# Two Helices on RutF: A Walk Through the Interface

The target was RutF, an NADH-dependent FMN reductase from the bacterial pathway that breaks down pyrimidines. Its sequence: MNLTSDFRNAMAQLGSAITIITTDGPAGRFGFTASAVCSVTDSPPTLLVCMNRSSFAHAKFKENGVLCVNVLSGQHQNLSAIFANSQLRSEERFLHEQWLTLETGSPVLATAVASVDCTLSTSHEVGSHSVFYCEVRQIRHHQAGDGLVWFNRQFHTLSAQPYR

The starting point was a small helical binder of 76 residues. Its sequence: QDFADFESDDELEEYADDQINFARAIMASGDSGSPLQKFLREAMKRELEFLLKVARARGNKEAERKVLEALKKYYQ

Every structure here, and every rise, fall or tie in binding, was computed; nothing was measured.

## How the starting design sat

The binder met the target with an N-terminal loop and its first two helices. In the loop, the binder's D2 paired with the target's R93. Along helix 1, the binder's E14 formed a salt bridge with the target's R8, and further on F22 lay against the target's A84, W150 and F155. Helix 2 brought L36, F39 and L40 to the target's N78, I82, L88 and H96, while E47 hydrogen-bonded to the target's S86.

Each step below made two replacements in the template, the best design so far by prediction. A pair was carried forward only if it was predicted to improve on that template.

## The T4–R8 edge and the Q87 end

The first step was D10E + F50V. In the template, the binder's D10, on helix 1, lay against the target's T4, and F50, on helix 2, rested on the target's Q87. What happened to predicted binding with D10E + F50V was that it stayed put, so the template was kept. E10 still met T4, and its backbone now hydrogen-bonded to the target's R8. V50 still reached Q87. The likely reason is that both swaps were conservative: acid for acid, and one hydrophobic side chain for another.

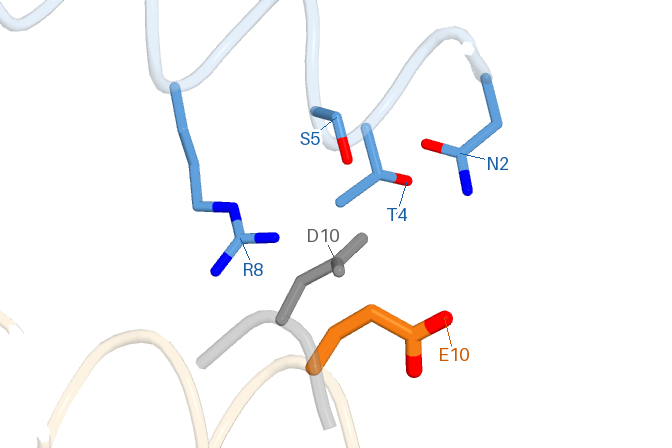
Close-up of D10E near the target's T4 and R8, with the old side chain in gray, the new one in orange and the target's residues in blue. The close-ups each come from a single predicted structure, whose polar contacts are dashed; the text follows the consensus of the predictions, so the two can differ.

Next came E14L + F50Y. The binder's E14 both lay against the target's R8 and formed a salt bridge with it; F50 was again on Q87. The model suggested that E14L + F50Y left affinity for the target lower than before, and the template stayed. L14 still touched R8 but the salt bridge was gone, while Y50 kept its place on Q87. The loop's D2 also lost its contact with the target's F30. Leucine has no charge to offer an arginine, which probably hurt, though F50Y came along and can't be cleared.

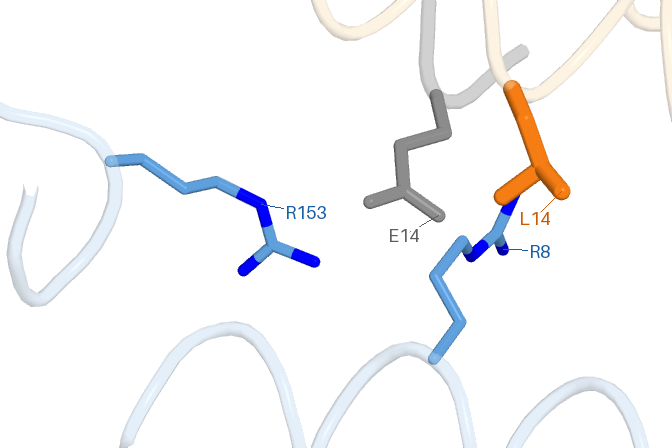
Close-up of E14L beside the target's R8 and R153.

## The S86 turn and the W150–F155 surface

The third step was D18E + E47Y. The binder's D18, on helix 1, only grazed the target's W150 and R153. E47, on helix 2, did much more: it lay against N85 and Q87 and hydrogen-bonded to S86, through both that residue's backbone and its side chain. Here's what D18E + E47Y was predicted to do to this binder: it lowered affinity, by a large margin. The template did not change. E18 actually gained a salt bridge with R153, but Y47 kept only its contacts with N85 and Q87. Contacts made by the binder's D2, Y15 and A25 disappeared too. The loss of the S86 hydrogen bonds is the likeliest culprit, since the new contact at 18 looked favorable.

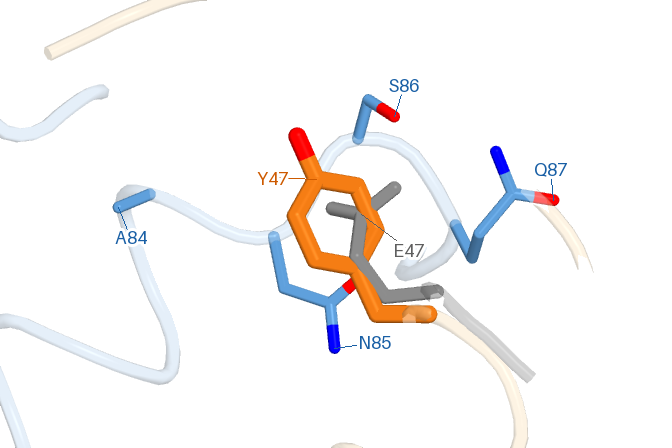
Close-up of E47Y near the target's N85, S86 and Q87.

Then E7Q + F22I. The binder's E7, in the loop, skimmed the target's N52, S54 and S128, and F22 sat on A84, W150 and F155. The E7Q + F22I variant was set against the template, and its predicted binding to the target was found to be superior. Both replacements were carried forward. Q7 now grazed only S54, and I22 touched A81, W150 and F155, having left A84. E47 lost its contact with Q87. These contacts don't explain the gain; a smaller hydrophobic side chain may simply have suited the spot better, but the two changes weren't separated.

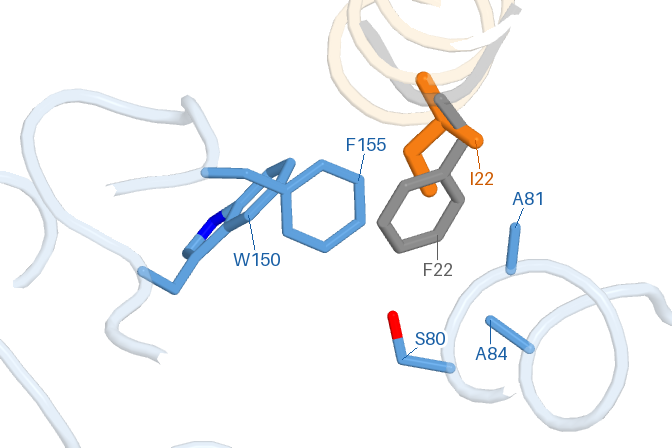
Close-up of F22I near the target's A81, A84, W150 and F155.

I22V + E47Y followed, on the new template. The binder's I22 lay on the target's A81, W150 and F155; E47 touched N85 and held its two hydrogen bonds to S86. On the matter of I22V + E47Y, predicted binding suffered badly, and the template stood. V22 kept all three of its neighbors. Y47 spread over N85, S86 and Q87 but made no hydrogen bond, and the binder's R46 came away from Q87. As before, more surface contact from an aromatic ring did not seem to make up for the lost hydrogen bonds.

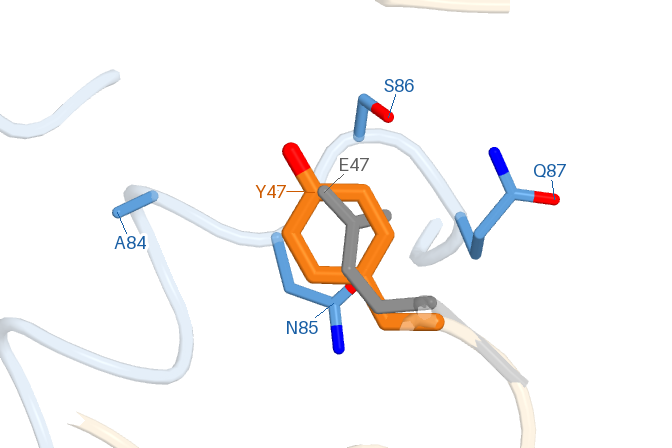
Close-up of E47Y, made together with I22V, near the target's N85, S86 and Q87.

## The loop, the H96 side and S86 again

A4D + L36A moved to quieter ground. The binder's A4, in the loop, had no lasting contact with the target, and L36, at the start of helix 2, lay against H96. What happened to predicted binding with A4D + L36A was that it held level, so neither replacement was kept. D4 picked up a contact with the target's S55, while A36 touched nothing. The small alanine gave up the H96 contact at no visible cost, unless D4 was quietly paying for it.

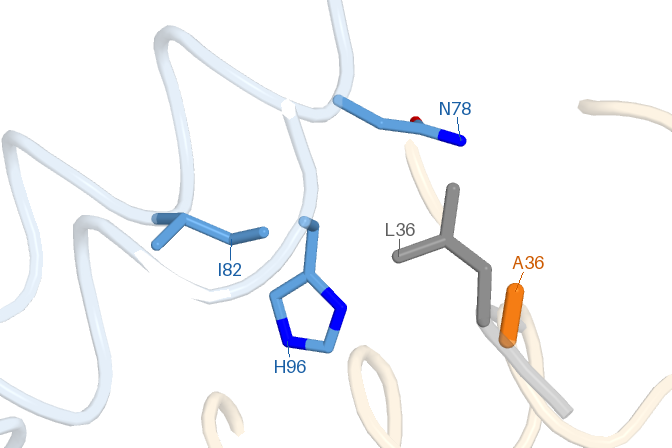
Close-up of L36A near the target's N78, I82 and H96.

In F3L + I22L, the binder's F3, in the loop, started out on the target's S55 and F56, and I22 on A81, W150 and F155. The model suggested that F3L + I22L left affinity where it was, and the template stayed. L3 only brushed F56, S86 and Q87, but L22 kept all three of its contacts. Elsewhere, the binder's Q37 gained a hydrogen bond to N78, L40 reached A81 and E47 reached Q87, while F39 let go of I82. Leucine is still hydrophobic at both places, which probably explains the tie.

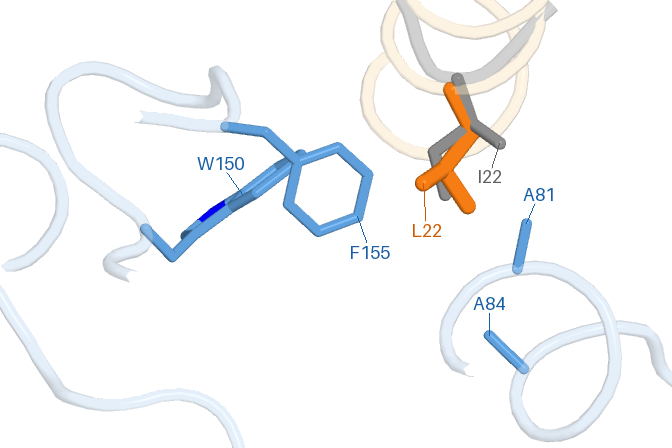
Close-up of I22L near the target's A81, W150 and F155.

Q37R + E47I came next. The binder's Q37, on helix 2, merely brushed the target's N78; E47 again held N85 and S86. Here's what Q37R + E47I was predicted to do: it cut affinity sharply. The template was unchanged. R37 had no lasting contact. I47 lay against N85 and Q87 without any hydrogen bond, and R46 lost Q87. Isoleucine's side chain cannot hydrogen-bond, so S86 was probably left without a partner.

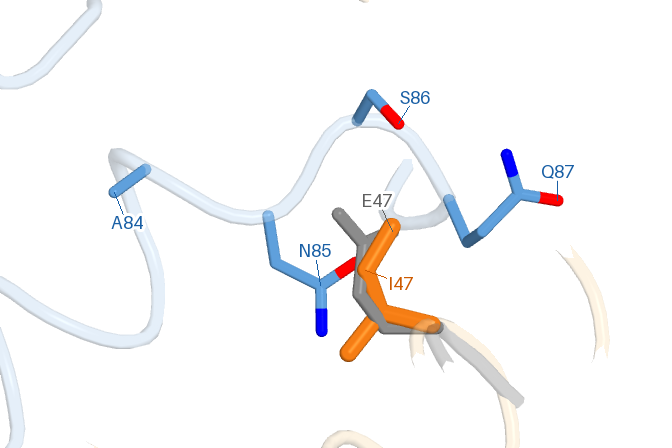
Close-up of E47I near the target's N85, S86 and Q87.

## The binder's first residue and the A84 edge

The next step was Q1G + Y15F. The binder's Q1, at the very start of the loop, lay on the target's Q87. Y15, on helix 1, skimmed A84 and S86; the hydrogen bond it had made to A84's backbone in the starting design was absent from this template. The Q1G + Y15F variant was set against the template, and its predicted binding was found to be superior. Both replacements were carried forward. G1 just grazed Q87 and R89, and F15 touched what Y15 had touched. Away from the changes, D2 met F56 and D10 formed a salt bridge with R8. That new pairing of opposite charges may have helped, but the contacts at 1 and 15 don't account for the gain.

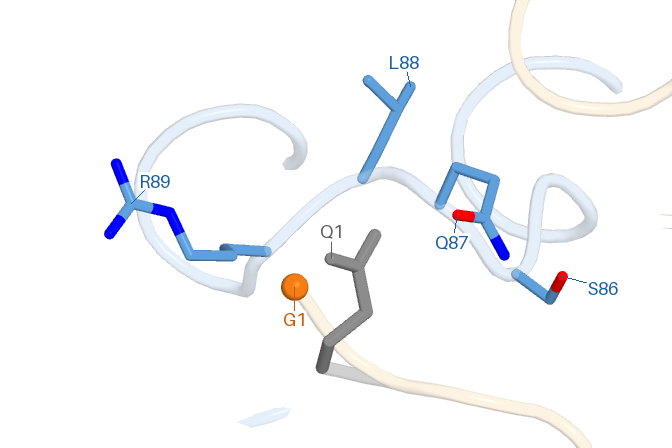
Close-up of Q1G near the target's Q87 and R89.

With F3H + Q19F, the binder's F3 was now only grazing the target's F56 and S86, and the side chain of Q19, on helix 1, hydrogen-bonded to A84's backbone. On the matter of F3H + Q19F, predicted binding suffered heavily, and the template remained. H3 sat on S86 and F19 on N85. The binder's D18 gained a salt bridge with R153, and I26 reached Q77 and N78, but D10 lost R8 and L40 lost I82. Phenylalanine can't replace glutamine's hydrogen bond, a plausible part of the drop; F3H may have added to it.

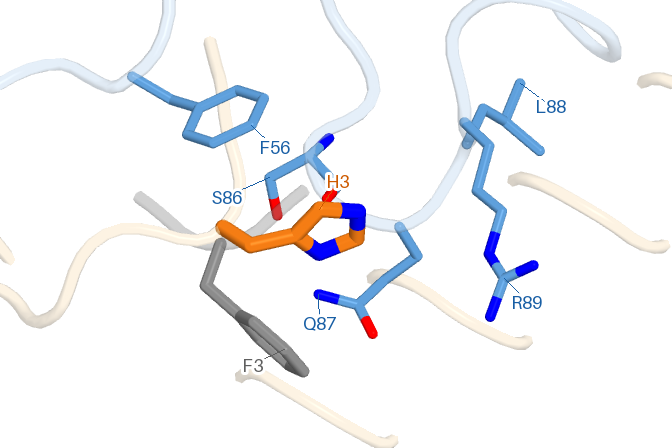
Close-up of F3H near the target's F56 and S86.

## The I82–H96 surface, and both edges revisited

E14D + F39L touched both helices. The binder's E14 lay against the target's R8, and F39 covered I82, L88 and H96. What happened to predicted binding with E14D + F39L was that it went down, and the template was kept. D14 still met R8, but L39 held only H96, even as L36 gained I82 and L40 gained A81. A smaller side chain without a ring probably covered this surface less well, though the shorter acid at 14 may share the blame.

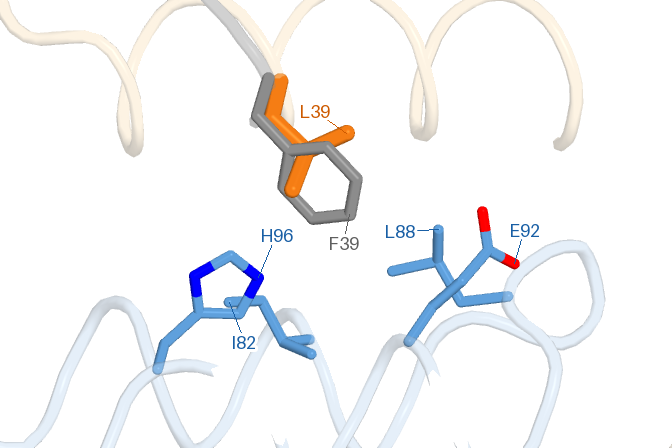
Close-up of F39L near the target's I82, L88 and H96.

D10E returned, this time as D10E + F15V. The binder's D10 now had both its contact with the target's T4 and a salt bridge with R8; F15 skimmed A84 and S86. The model suggested that D10E + F15V left affinity lower than before, so the template held. E10 only brushed R8, and V15 had no lasting contact. Valine is smaller than phenylalanine, and the salt bridge was gone as well; either could have contributed.

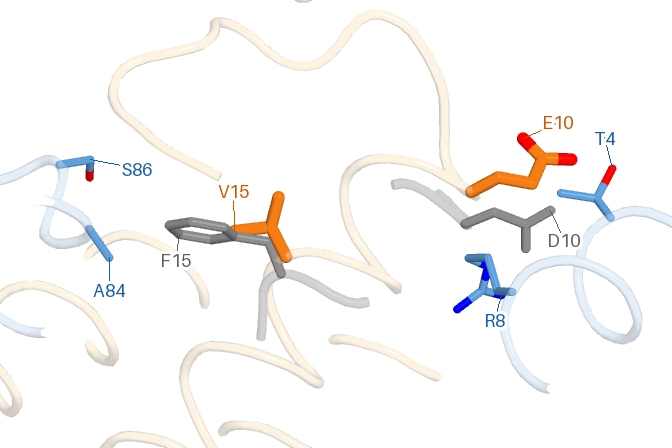
Close-up of D10E + F15V near the target's T4, R8, A84 and S86.

For F3N + F50L, the binder's F3 grazed the target's F56 and S86, and F50 rested on Q87. Here's what F3N + F50L was predicted to do to this binder: it lowered affinity severely, and the template stayed. N3 touched nothing steadily, while L50 kept Q87. E14 gained a salt bridge with R153, but Q7 lost S54, D10 lost R8 and Q19 lost its bond to A84's backbone. A polar side chain probably suits position 3 poorly, though the wider losses make the cause hard to pin down.

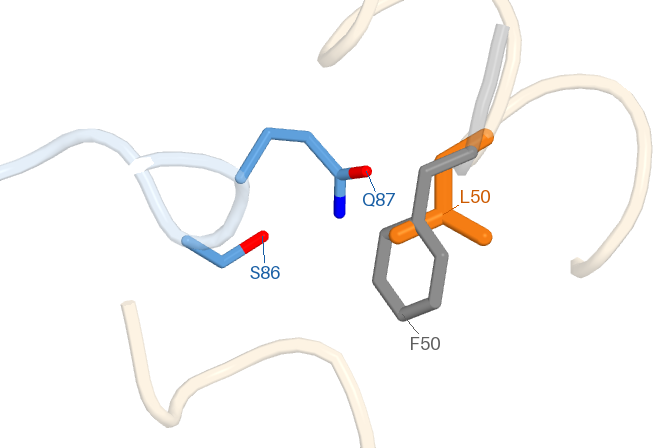
Close-up of F50L near the target's S86 and Q87.

## Around R153 and A81

E11Q + N21D changed two hydrogen-bonding residues on helix 1. The binder's E11 bonded to the target's N52, and the side chain of N21 to R153's backbone. The E11Q + N21D variant was set against the template, and its predicted binding was found to be indistinguishable, so nothing was carried over. Q11 only skimmed N52, S54 and S128. D21 lay against W150 and R153 and formed a salt bridge with R153. Around them, D17 paired with R8, R24 bonded to R153's backbone and A25 met W150, while D10 lost R8, Q7 lost S54 and I22 lost W150. Gains and losses may have roughly canceled.

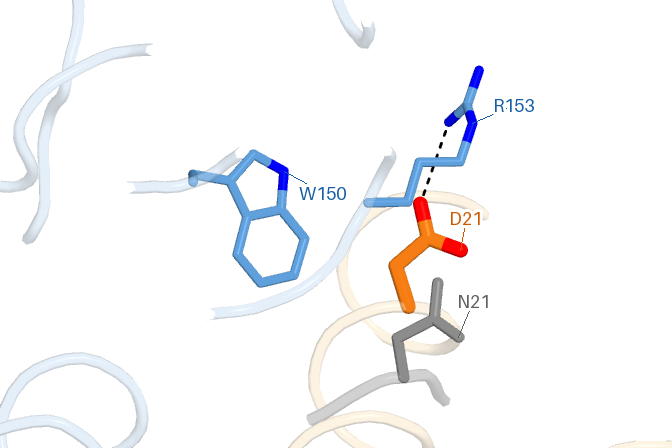
Close-up of N21D near the target's W150 and R153.

In D17L + M44Y, the binder's D17, on helix 1, had no steady contact, and M44, on helix 2, just grazed the target's N85. On the matter of D17L + M44Y, predicted binding improved, and both replacements entered the template. L17 lay against R153. Y44 settled on A81 and N85, and its side chain hydrogen-bonded to A81's backbone. E14 gained R153 and L36 gained N78; F39 lost I82 and R46 its bond to Q87's backbone. Tyrosine offers both a ring and a hydroxyl, which fits its new contacts, but L17 may have helped too.

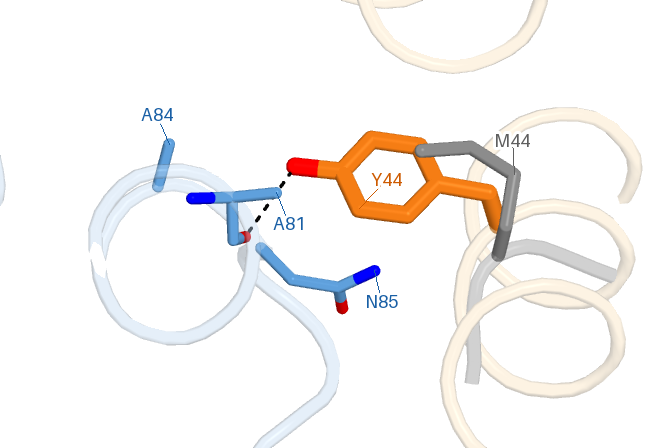
Close-up of M44Y near the target's A81 and N85.

Q7S + D18Q was tried on that template. The binder's Q7 lay against the target's S54 and S128, and D18 against W150. What happened to predicted binding with Q7S + D18Q was that it didn't move, and the template stayed as it was. S7 lost its contacts, Q18 kept W150, and N21 regained its bond to R153's backbone. The smaller serine evidently cost little, perhaps because N21 made up for it.

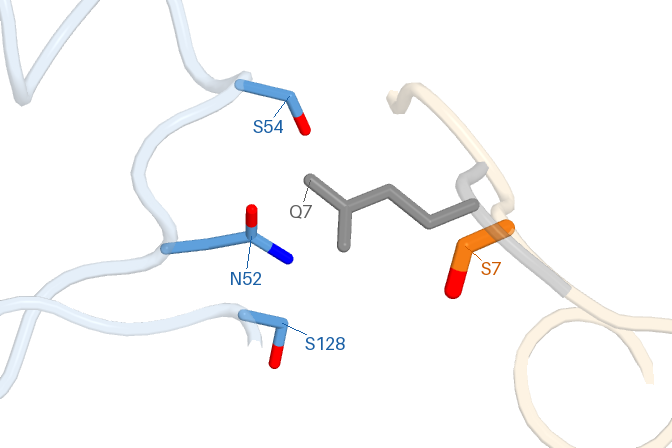
Close-up of Q7S near the target's S54 and S128.

## The design that came out on top

The best design carried Q1G, E7Q, Y15F, D17L, F22I and M44Y, and was predicted to bind far better than the starting one. Its sequence: GDFADFQSDDELEEFALDQINIARAIMASGDSGSPLQKFLREAYKRELEFLLKVARARGNKEAERKVLEALKKYYQ

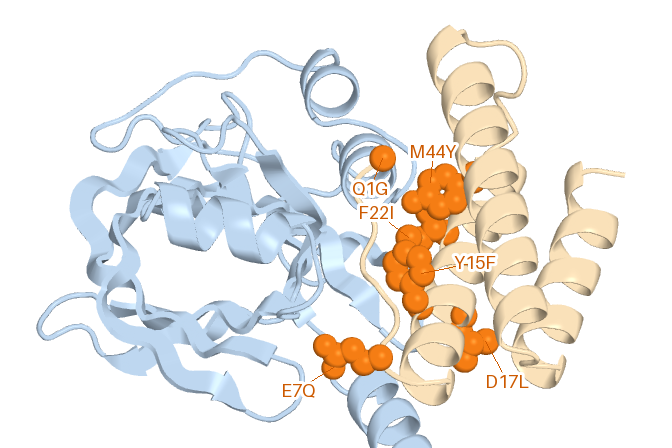
The whole final complex, with the target in pale blue, the binder in pale orange and the side chains that differ from the start as orange spheres.

## What this target wants from a binder

The clearest lesson is at the binder's position 47. The predictions favor a glutamate there, hydrogen-bonded to the target's S86. Tyrosine twice and isoleucine once all came with large predicted losses, each time beside another replacement, but the partners differed.

Facing the target's R8, acids look best. Both replacements of E14 were in losing pairs, even the one that kept the charge. D10E was harmless before D10 had its salt bridge with R8, and part of a loss afterward.

The surface of A81, W150 and F155 wants a mid-sized hydrophobic side chain at 22. Isoleucine arrived with a gain and leucine held level; valine was only tried beside the costly E47Y. On helix 2, F39 seems worth keeping for L88 and H96, while L36 could shrink to alanine without a predicted cost.

Position 44 favors tyrosine, and 17 leucine, but those came as a pair. At 15, phenylalanine looks better than valine, and at 19, glutamine's hydrogen bond looks worth protecting. Position 3 appears to tolerate leucine but not histidine or asparagine, with the same caution about partners.

Above all, avoid trading a polar side chain that is already hydrogen-bonded to S86 for a greasy or aromatic one. More contact there did not mean better predicted binding.